Antibody variants against an AlpA family phage regulatory protein

A tryptophan set in a helix is the most distinctive residue of this site on an AlpA family phage regulatory protein from Alcaligenaceae. The rest of the site is a mixture of loops, helices and strands, and the binder is an antibody Fv. All structures and binding effects described here are computed estimates that only experiments could confirm.

Target sequence: MDTPPHIPANTRPLFASNTLVRVPDICRNPKTGQPGILPISRSTWYEWVKQGIAPPGMRIGGRTVVWRLSDIQAMTKAQSGR

Starting antibody: VH: QVQLQESGPGLVKPSETLSLTCTVSGFSISRSAWHWVRQAPGKGLEWLGVIFPNGSTSYNTPFTSRLTISVDTSKNQFSLKLSSVTAADTAVYYCARIYLGAFQHWGQGTLVTVSS VL: EIVLTQSPDFQSVTPKEKVTITCRASQSVNKYLHWYQQKPDQSPKLLIKHADELESGIPSRFSGSGSGTDFTLTINSLEAEDAATYYCQQYVWLPITFGQGTKLEIK

Folding the sequences together gives this model.
Amino acid sequence: MDTPPHIPANTRPLFASNTLVRVPDICRNPKTGQPGILPISRSTWYEWVKQGIAPPGMRIGGRTVVWRLSDIQAMTKAQSGR
Amino acid sequence: QVQLQESGPGLVKPSETLSLTCTVSGFSISRSAWHWVRQAPGKGLEWLGVIFPNGSTSYNTPFTSRLTISVDTSKNQFSLKLSSVTAADTAVYYCARIYLGAFQHWGQGTLVTVSS
Amino acid sequence: EIVLTQSPDFQSVTPKEKVTITCRASQSVNKYLHWYQQKPDQSPKLLIKHADELESGIPSRFSGSGSGTDFTLTINSLEAEDAATYYCQQYVWLPITFGQGTKLEIK
């Protein structure tokens, strides 16, 4: 008879298991014009954070700020006509 | 100055739909996201959901099947509908807006009582 | 979902005393922890944003501290008008959550 599985704390991420993205992944590249997840500038993204449209971003180290992809998708999904 | 004001019926019968409107003044509704928060008598604050400028929504888990938030850009208003209400839905309902990460702006709140 | 737990639930305090209210988050919220004051029959009022930034127009006897999971609201020399319920709130991820509240009364 097997005992219930034990999951060591070290095998779980400290944050949600969703994809994390950074500003270069979200926004248009300012040098090449290549769009990110959204076809917007970095200044527009930070304005959206200020205005409460976009979430504030989680700092996970020195200068690295990340957003949860699912939260970005939540704020944009109705554009598909839903 | 951004101002928010809730309006709607103060009394709703059980099993019916609670319907409220928030009128936004002094700011374009298309330039922010808009929230509903409620507070049952004697209880704490409970976040219900948000509507984004493009009409997309995110609802708190207990409400996903009963809550609809919508926006009317032409009237600068957003609305809440909560279906199949019970006495547990009796609360003061607030509309609110986040600015610089926090709820900077709140409506005055409107009490909705669910009673026969 | 990030759960915020405040302590104490209720406190009866004497004017001029220092009051400390704590808020503990179930996971890190960085400094995205905000404090609100609510008086009877009124809307909540923002006191402190980002853990320690005093909102314009709020008396300097209010202060906040903390980062990550442990946060404190302090009232240095309580005044009668400070009798109210105090809430912490986070927004780093949806859903947005509030603490259960701390009610302060004047002796």

Numbering runs sequentially along each chain and follows no antibody convention. Each trial adds mutations to the incumbent, the best design so far, and is judged against it.

What happens with valine in place of heavy-chain Ala33 and phenylalanine in place of light-chain Tyr32? The variant is a much poorer predicted binder and is dropped. Tyr32 lies against target Pro56 and Gly57 and hydrogen-bonds to their backbone, while Ala33 grazes target Gln51, Gly52 and Ile53. The mutant cannot be placed reliably on the target, so a missing hydroxyl and crowding by valine are only possible explanations.

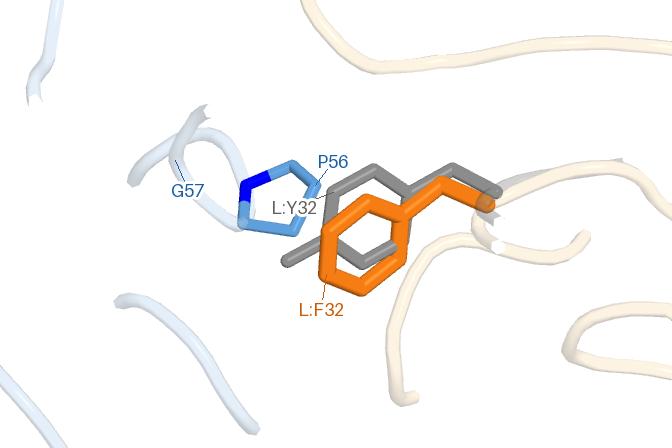
Phenylalanine in place of light-chain Tyr32 beside target Pro56 and Gly57, with the old side chain gray, the new one orange and target residues blue. In every panel, a dashed line is a polar contact in that particular model; some don't hold up in repeat predictions, and the text doesn't count them.

How does the antibody fare with tryptophan in place of heavy-chain Phe52 and serine in place of heavy-chain Ile98? It is predicted to bind far more weakly. Phe52 rests on target Ile53, Ala74 and Met75, and Ile98 on target Gly52. No dependable complex emerges for the variant, though the larger ring may fit badly and serine offers less nonpolar surface.

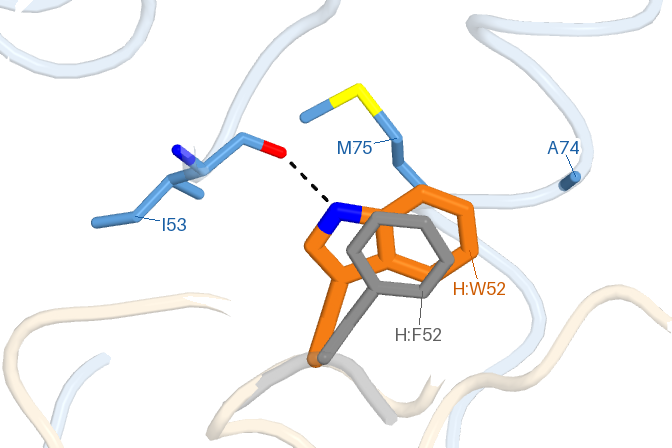
Tryptophan in place of heavy-chain Phe52, with target Ile53, Ala74 and Met75.

What about tryptophan in place of heavy-chain Arg31 and leucine in place of heavy-chain Gly55? This is a poorer predicted binder. Where arginine skims target Gln51 and Ile53, tryptophan lies along target Asp2 through Pro5. Glycine just reaches target Ala78, but leucine finds no lasting partner. Heavy-chain Phe52 also leaves target Ile53, and light-chain Tyr32 loses its hydrogen bond to target Gly57. Contact with the target's N-terminus apparently does not repay these losses.

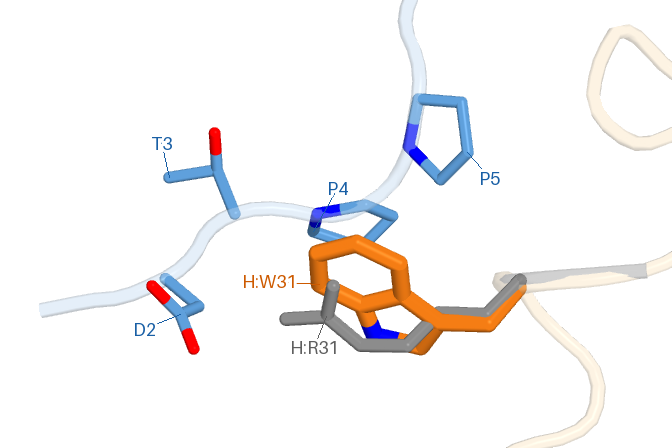
Tryptophan in place of heavy-chain Arg31 near target Asp2 through Pro5, with the old binder laid onto the new pose.

What follows from leucine in place of heavy-chain Asn54 and proline in place of heavy-chain Ser56? Predicted binding is about the same, and the starting design remains the incumbent. Asparagine's hydrogen bonds to the backbone of target Met75 and Thr76 disappear, and leucine makes no consistent contact. Proline may compensate, since it covers target Met75, Thr76 and Lys77, where serine meets only Lys77.

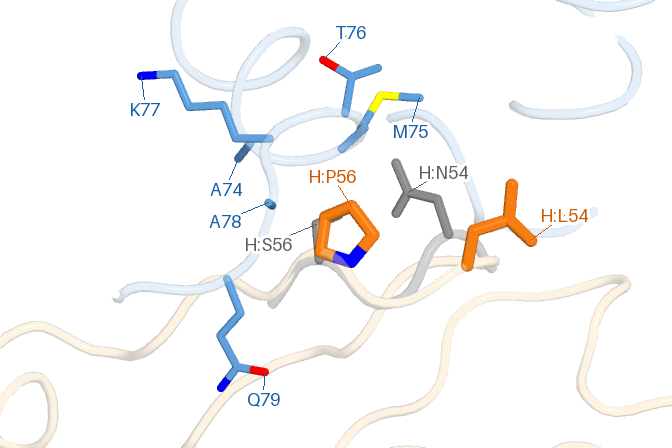
Leucine in place of heavy-chain Asn54 and proline in place of heavy-chain Ser56, along target Ala74 through Gln79.

What is the effect of glycine in place of heavy-chain Ser56 and glutamate in place of light-chain Lys31? The variant is a better predicted binder and becomes the incumbent, carrying both mutations forward. Lysine has no regular partner, whereas glutamate forms a salt bridge with target Arg59. Glycine gives up serine's contact with target Lys77, and heavy-chain Asn54 loses its hydrogen bond to target Met75. The new charge pair is the likelier source of the gain, although neither mutation is tested alone.

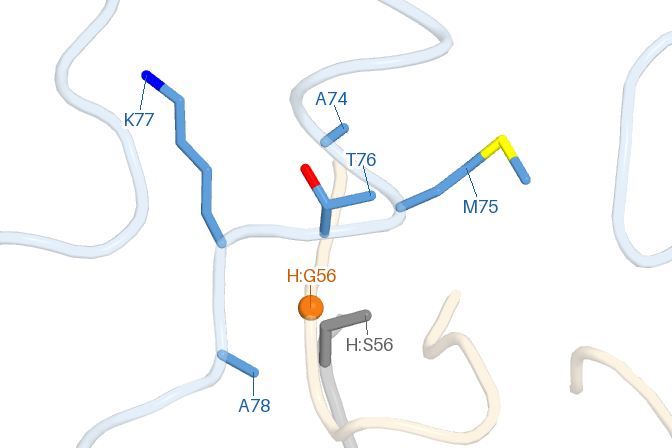
Glycine in place of heavy-chain Ser56, beside target Ala74 through Ala78.

How do alanine in place of heavy-chain Pro53 and isoleucine in place of light-chain Leu94 turn out? The antibody is predicted to bind more weakly. Isoleucine preserves leucine's packing and backbone hydrogen bond with target Asp71. Alanine, however, loses proline's contact with target Ile53, and neighboring heavy-chain Phe52 loses it too. Uncovering that hydrophobic side chain plausibly explains the decline.

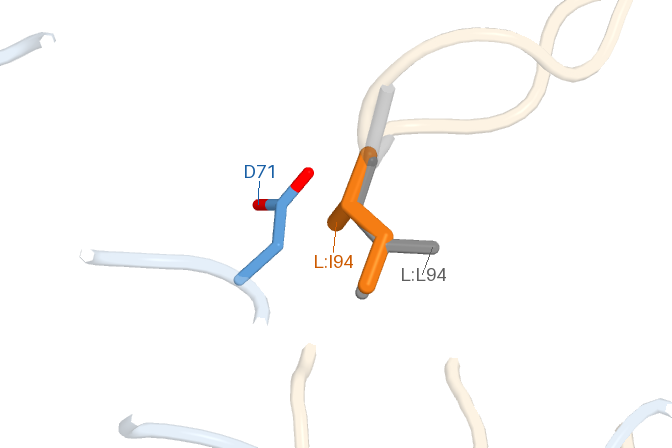
Isoleucine in place of light-chain Leu94, next to target Asp71.

What comes of aspartate in place of heavy-chain Ser58 and asparagine in place of light-chain Tyr32? The result is a poorer predicted binder. Aspartate meets target Ala74 more fully than serine does, but brings a negative charge near target Asp71. Asparagine keeps the hydrogen bond to the backbone of target Gly57 while losing tyrosine's contact with target Pro56. Repulsion and lost ring packing could both contribute.

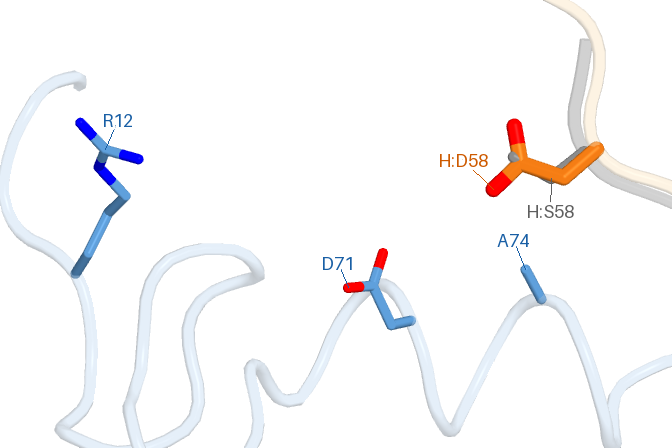
Aspartate in place of heavy-chain Ser58, with target Arg12, Asp71 and Ala74.

And with tyrosine in place of heavy-chain Phe27 and proline in place of light-chain Asn30? Weaker binding is predicted. Tyrosine turns a glancing contact with target Gln51 into a hydrogen bond. Proline stays against target Met58 but loses asparagine's packing with target Arg59 and the hydrogen bond to its backbone, and light-chain Tyr32 slides off target Pro56. Proline cannot donate a hydrogen bond and restricts the loop, which may outweigh the gain.

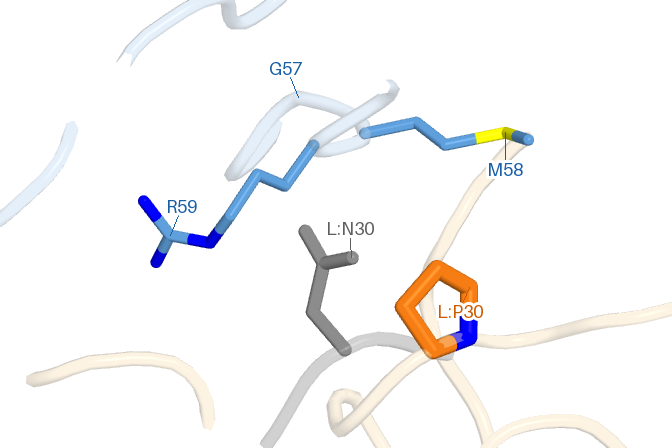
Proline in place of light-chain Asn30, beside target Gly57, Met58 and Arg59.

Where do proline in place of heavy-chain Arg31 and leucine in place of heavy-chain Phe52 leave the design? It is a far poorer predicted binder. Proline, like arginine, hardly engages the target. Leucine retains target Met75 but misses target Ile53 and Ala74, suggesting that it cannot span the patch as the ring does. Heavy-chain Ser32 also loses its hydrogen bond to target Gln51, so the adjacent proline may share responsibility.

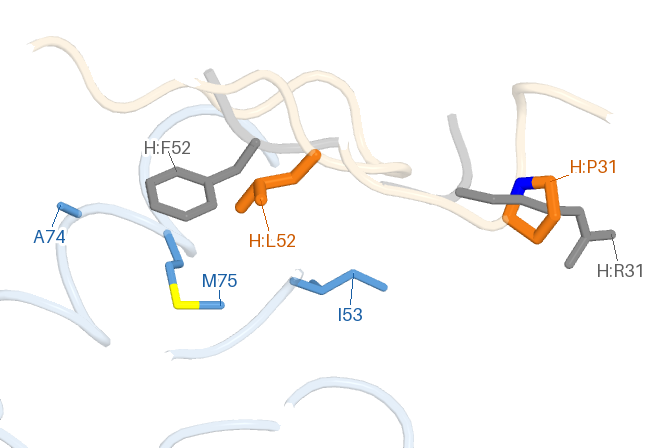
Leucine in place of heavy-chain Phe52 and proline in place of heavy-chain Arg31, with target Ile53, Ala74 and Met75.

What results from proline in place of heavy-chain Gly56 and threonine in place of light-chain Val92? This variant is predicted to bind more weakly. Proline settles against target Met75, Thr76 and Lys77, where glycine offers little, and threonine keeps valine's contact with target Met58. The contacts do not explain the decline.

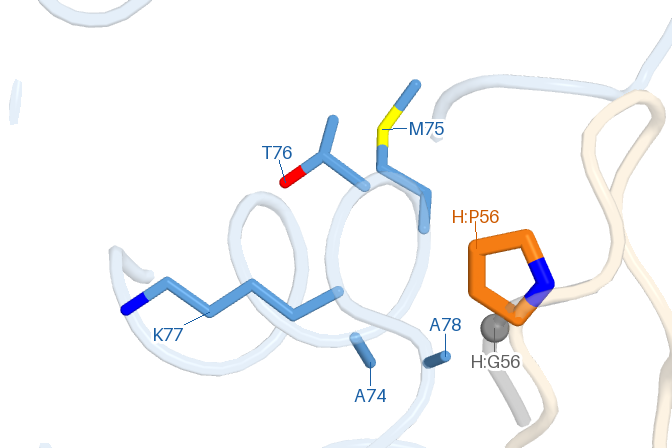
Proline in place of heavy-chain Gly56, along target Ala74 through Ala78.

How does the design respond to leucine in place of heavy-chain Arg31 and tyrosine in place of heavy-chain Ala33? Predicted binding is much weaker. Both original residues only brush the target around Ile53, and the variant has no trustworthy bound arrangement. Both larger replacements for Ala33 accompany this result, hinting at limited room, though each comes with another mutation.

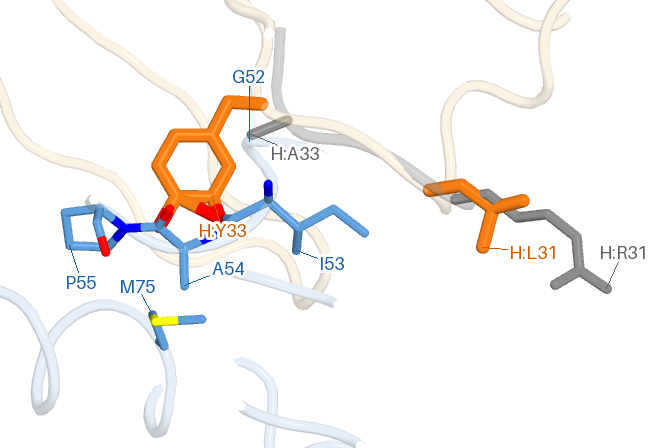
Tyrosine in place of heavy-chain Ala33 and leucine in place of heavy-chain Arg31, near target Gly52 through Pro55 and Met75.

What about tryptophan in place of both heavy-chain Pro53 and light-chain Glu31? Together they make a poorer predicted binder. The heavy-chain tryptophan keeps proline's contact with target Ile53 and adds target Trp48. The light-chain tryptophan leans on target Arg59 but cannot form glutamate's salt bridge, a loss that may exceed the value of the added packing.

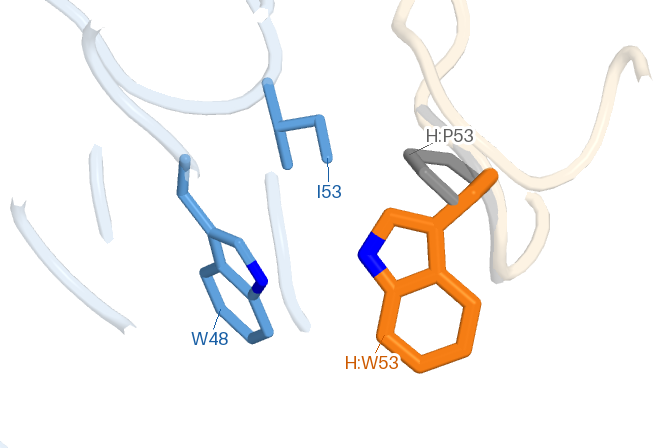
Tryptophan in place of heavy-chain Pro53, with target Trp48 and Ile53.

What happens with aspartate in place of light-chain Glu31 and valine in place of light-chain Ile96? Predicted binding is essentially unchanged, so the incumbent stays. Aspartate preserves the salt bridge with target Arg59, and neither isoleucine nor valine consistently reaches the target. At light-chain position 31, charge seems to matter more than length.

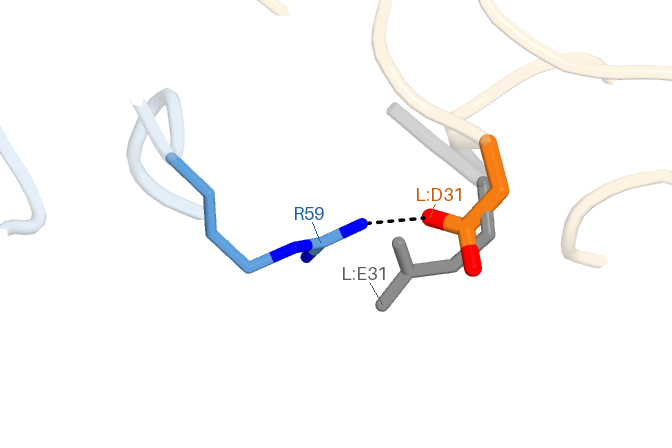
Aspartate in place of light-chain Glu31, beside target Arg59.

How do glutamine in place of heavy-chain Ser58 and arginine in place of light-chain Trp93 fare? The antibody is predicted to bind far more weakly. Tryptophan nestles among target Leu20, Met58, Trp67 and Arg68. Its replacement forms a salt bridge with target Asp71, but of those partners keeps only the like-charged Arg68. The antibody shifts, glutamine meets target Ala78 instead of Ala74, and heavy-chain Phe52 leaves target Ala74 and Met75. A salt bridge appears to be a poor trade for broad aromatic packing here.

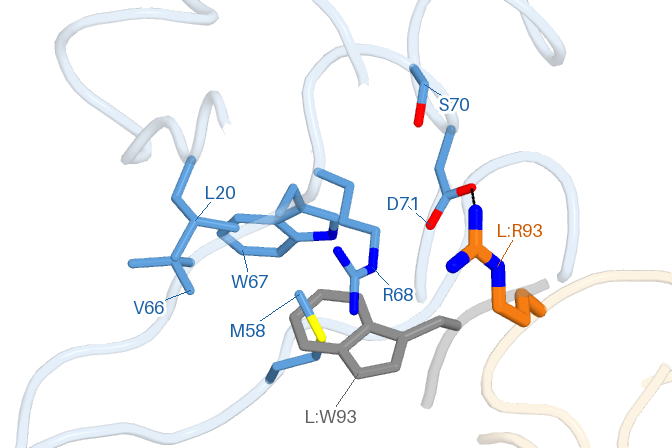
Arginine in place of light-chain Trp93, among target Leu20, Met58, Trp67, Arg68 and Asp71.

What follows from tyrosine in place of light-chain Glu31 and phenylalanine in place of light-chain Trp93? The variant is a much poorer predicted binder. Tyrosine reduces the salt bridge with target Arg59 to a faint touch. Phenylalanine holds target Met58 and Arg68 but does not reach target Leu20 or Trp67. Both the missing charge and the smaller ring probably count.

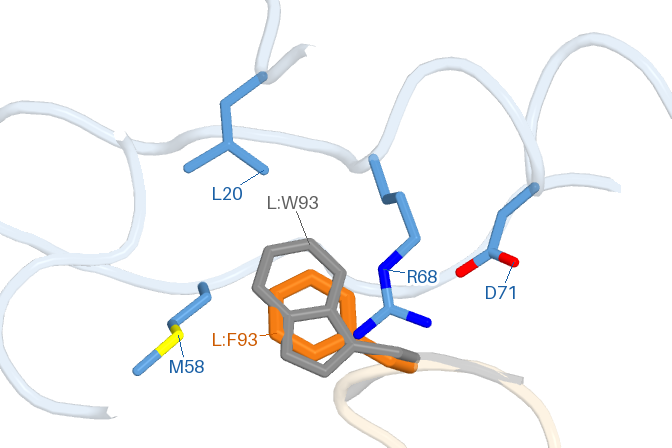
Phenylalanine in place of light-chain Trp93 near target Leu20, Met58, Arg68 and Asp71, with the old binder laid onto the new pose.

What comes of leucine in place of heavy-chain Asn54 and arginine in place of light-chain Tyr91? The antibody is predicted to bind far more tightly, and both mutations pass into the new incumbent. Asn54 only skims target Met75 and Ala78, whereas leucine fits against target Pro39, Trp48 and Thr76. Arginine exchanges tyrosine's contact with target Pro55 for hydrogen bonds to the backbone of target Gly52 and Ile53. Heavy-chain Pro53 also gains target Trp48, while target Gln51 trades its hydrogen bonds with heavy-chain Ser32 and Arg97 for a backbone pairing with heavy-chain Leu100.

Covering nonpolar surface and satisfying backbone carbonyls could both help. The same leucine finds no partner in the earlier trial with proline at heavy-chain position 56, so its fit seems to depend on its surroundings, perhaps the flexible Gly56 or the new arginine.

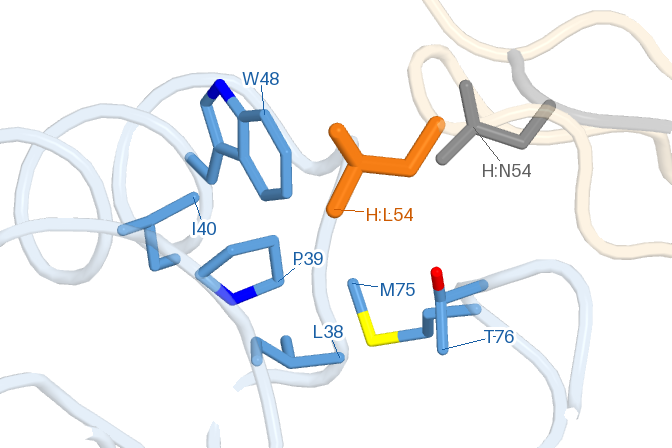
Leucine in place of heavy-chain Asn54, among target Leu38, Pro39, Ile40, Trp48, Met75 and Thr76.

What is the effect of glutamate in place of heavy-chain Leu54 and proline in place of heavy-chain Gly56? This is a far poorer predicted binder, and neither mutation is kept. Glutamate lies against target Lys77, away from leucine's partners, target Pro39, Trp48 and Thr76. Proline again covers target Met75 through Lys77, but heavy-chain Thr57 loses its backbone hydrogen bond with target Ala74, and heavy-chain Pro53 leaves target Trp48. A charge probably suits this nonpolar patch badly, and proline may keep the loop from fitting it.

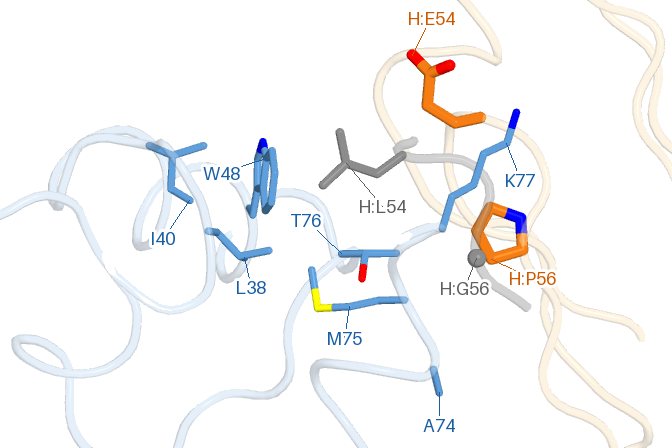
Glutamate in place of heavy-chain Leu54 and proline in place of heavy-chain Gly56, with target Leu38, Ile40, Trp48 and Ala74 through Lys77.

The best design overall carries heavy-chain Leu54 and Gly56 with light-chain Glu31 and Arg91. It is a far better predicted binder than the starting antibody, and its interface is modelled with confidence.

Final antibody: VH: QVQLQESGPGLVKPSETLSLTCTVSGFSISRSAWHWVRQAPGKGLEWLGVIFPLGGTSYNTPFTSRLTISVDTSKNQFSLKLSSVTAADTAVYYCARIYLGAFQHWGQGTLVTVSS VL: EIVLTQSPDFQSVTPKEKVTITCRASQSVNEYLHWYQQKPDQSPKLLIKHADELESGIPSRFSGSGSGTDFTLTINSLEAEDAATYYCQQRVWLPITFGQGTKLEIK

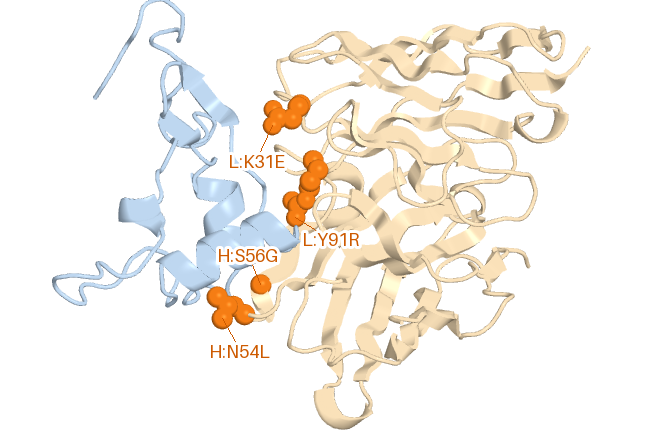
The whole final complex, with the target pale blue, the binder pale orange and the side chains that differ from the start as orange spheres.

Against this target, the predictions favor nonpolar packing supported by well-placed polar groups, although paired mutations make each assignment an inference. In the heavy chain, they favor phenylalanine at position 52 over target Ala74 and Met75, proline at 53 against target Trp48 and Ile53, and leucine at 54 beside target Pro39 and Trp48, with small residues at 33 and 56.

In the light chain, they favor tryptophan at position 93 across target Met58, Trp67 and Arg68, tyrosine at 32 on target Pro56, and either acidic residue at 31 facing target Arg59. Hydrogen-bond donors suit the target's exposed backbone, with light-chain Asn30 serving target Arg59 and light-chain Arg91 serving target Gly52 and Ile53.

The predictions argue against bulk at heavy-chain position 33, negative charge at heavy-chain positions 54 and 58, proline at light-chain position 30, and replacing heavy-chain Phe52 or light-chain Trp93. Extra contact alone, such as proline makes at heavy-chain position 56, is no assurance of tighter predicted binding.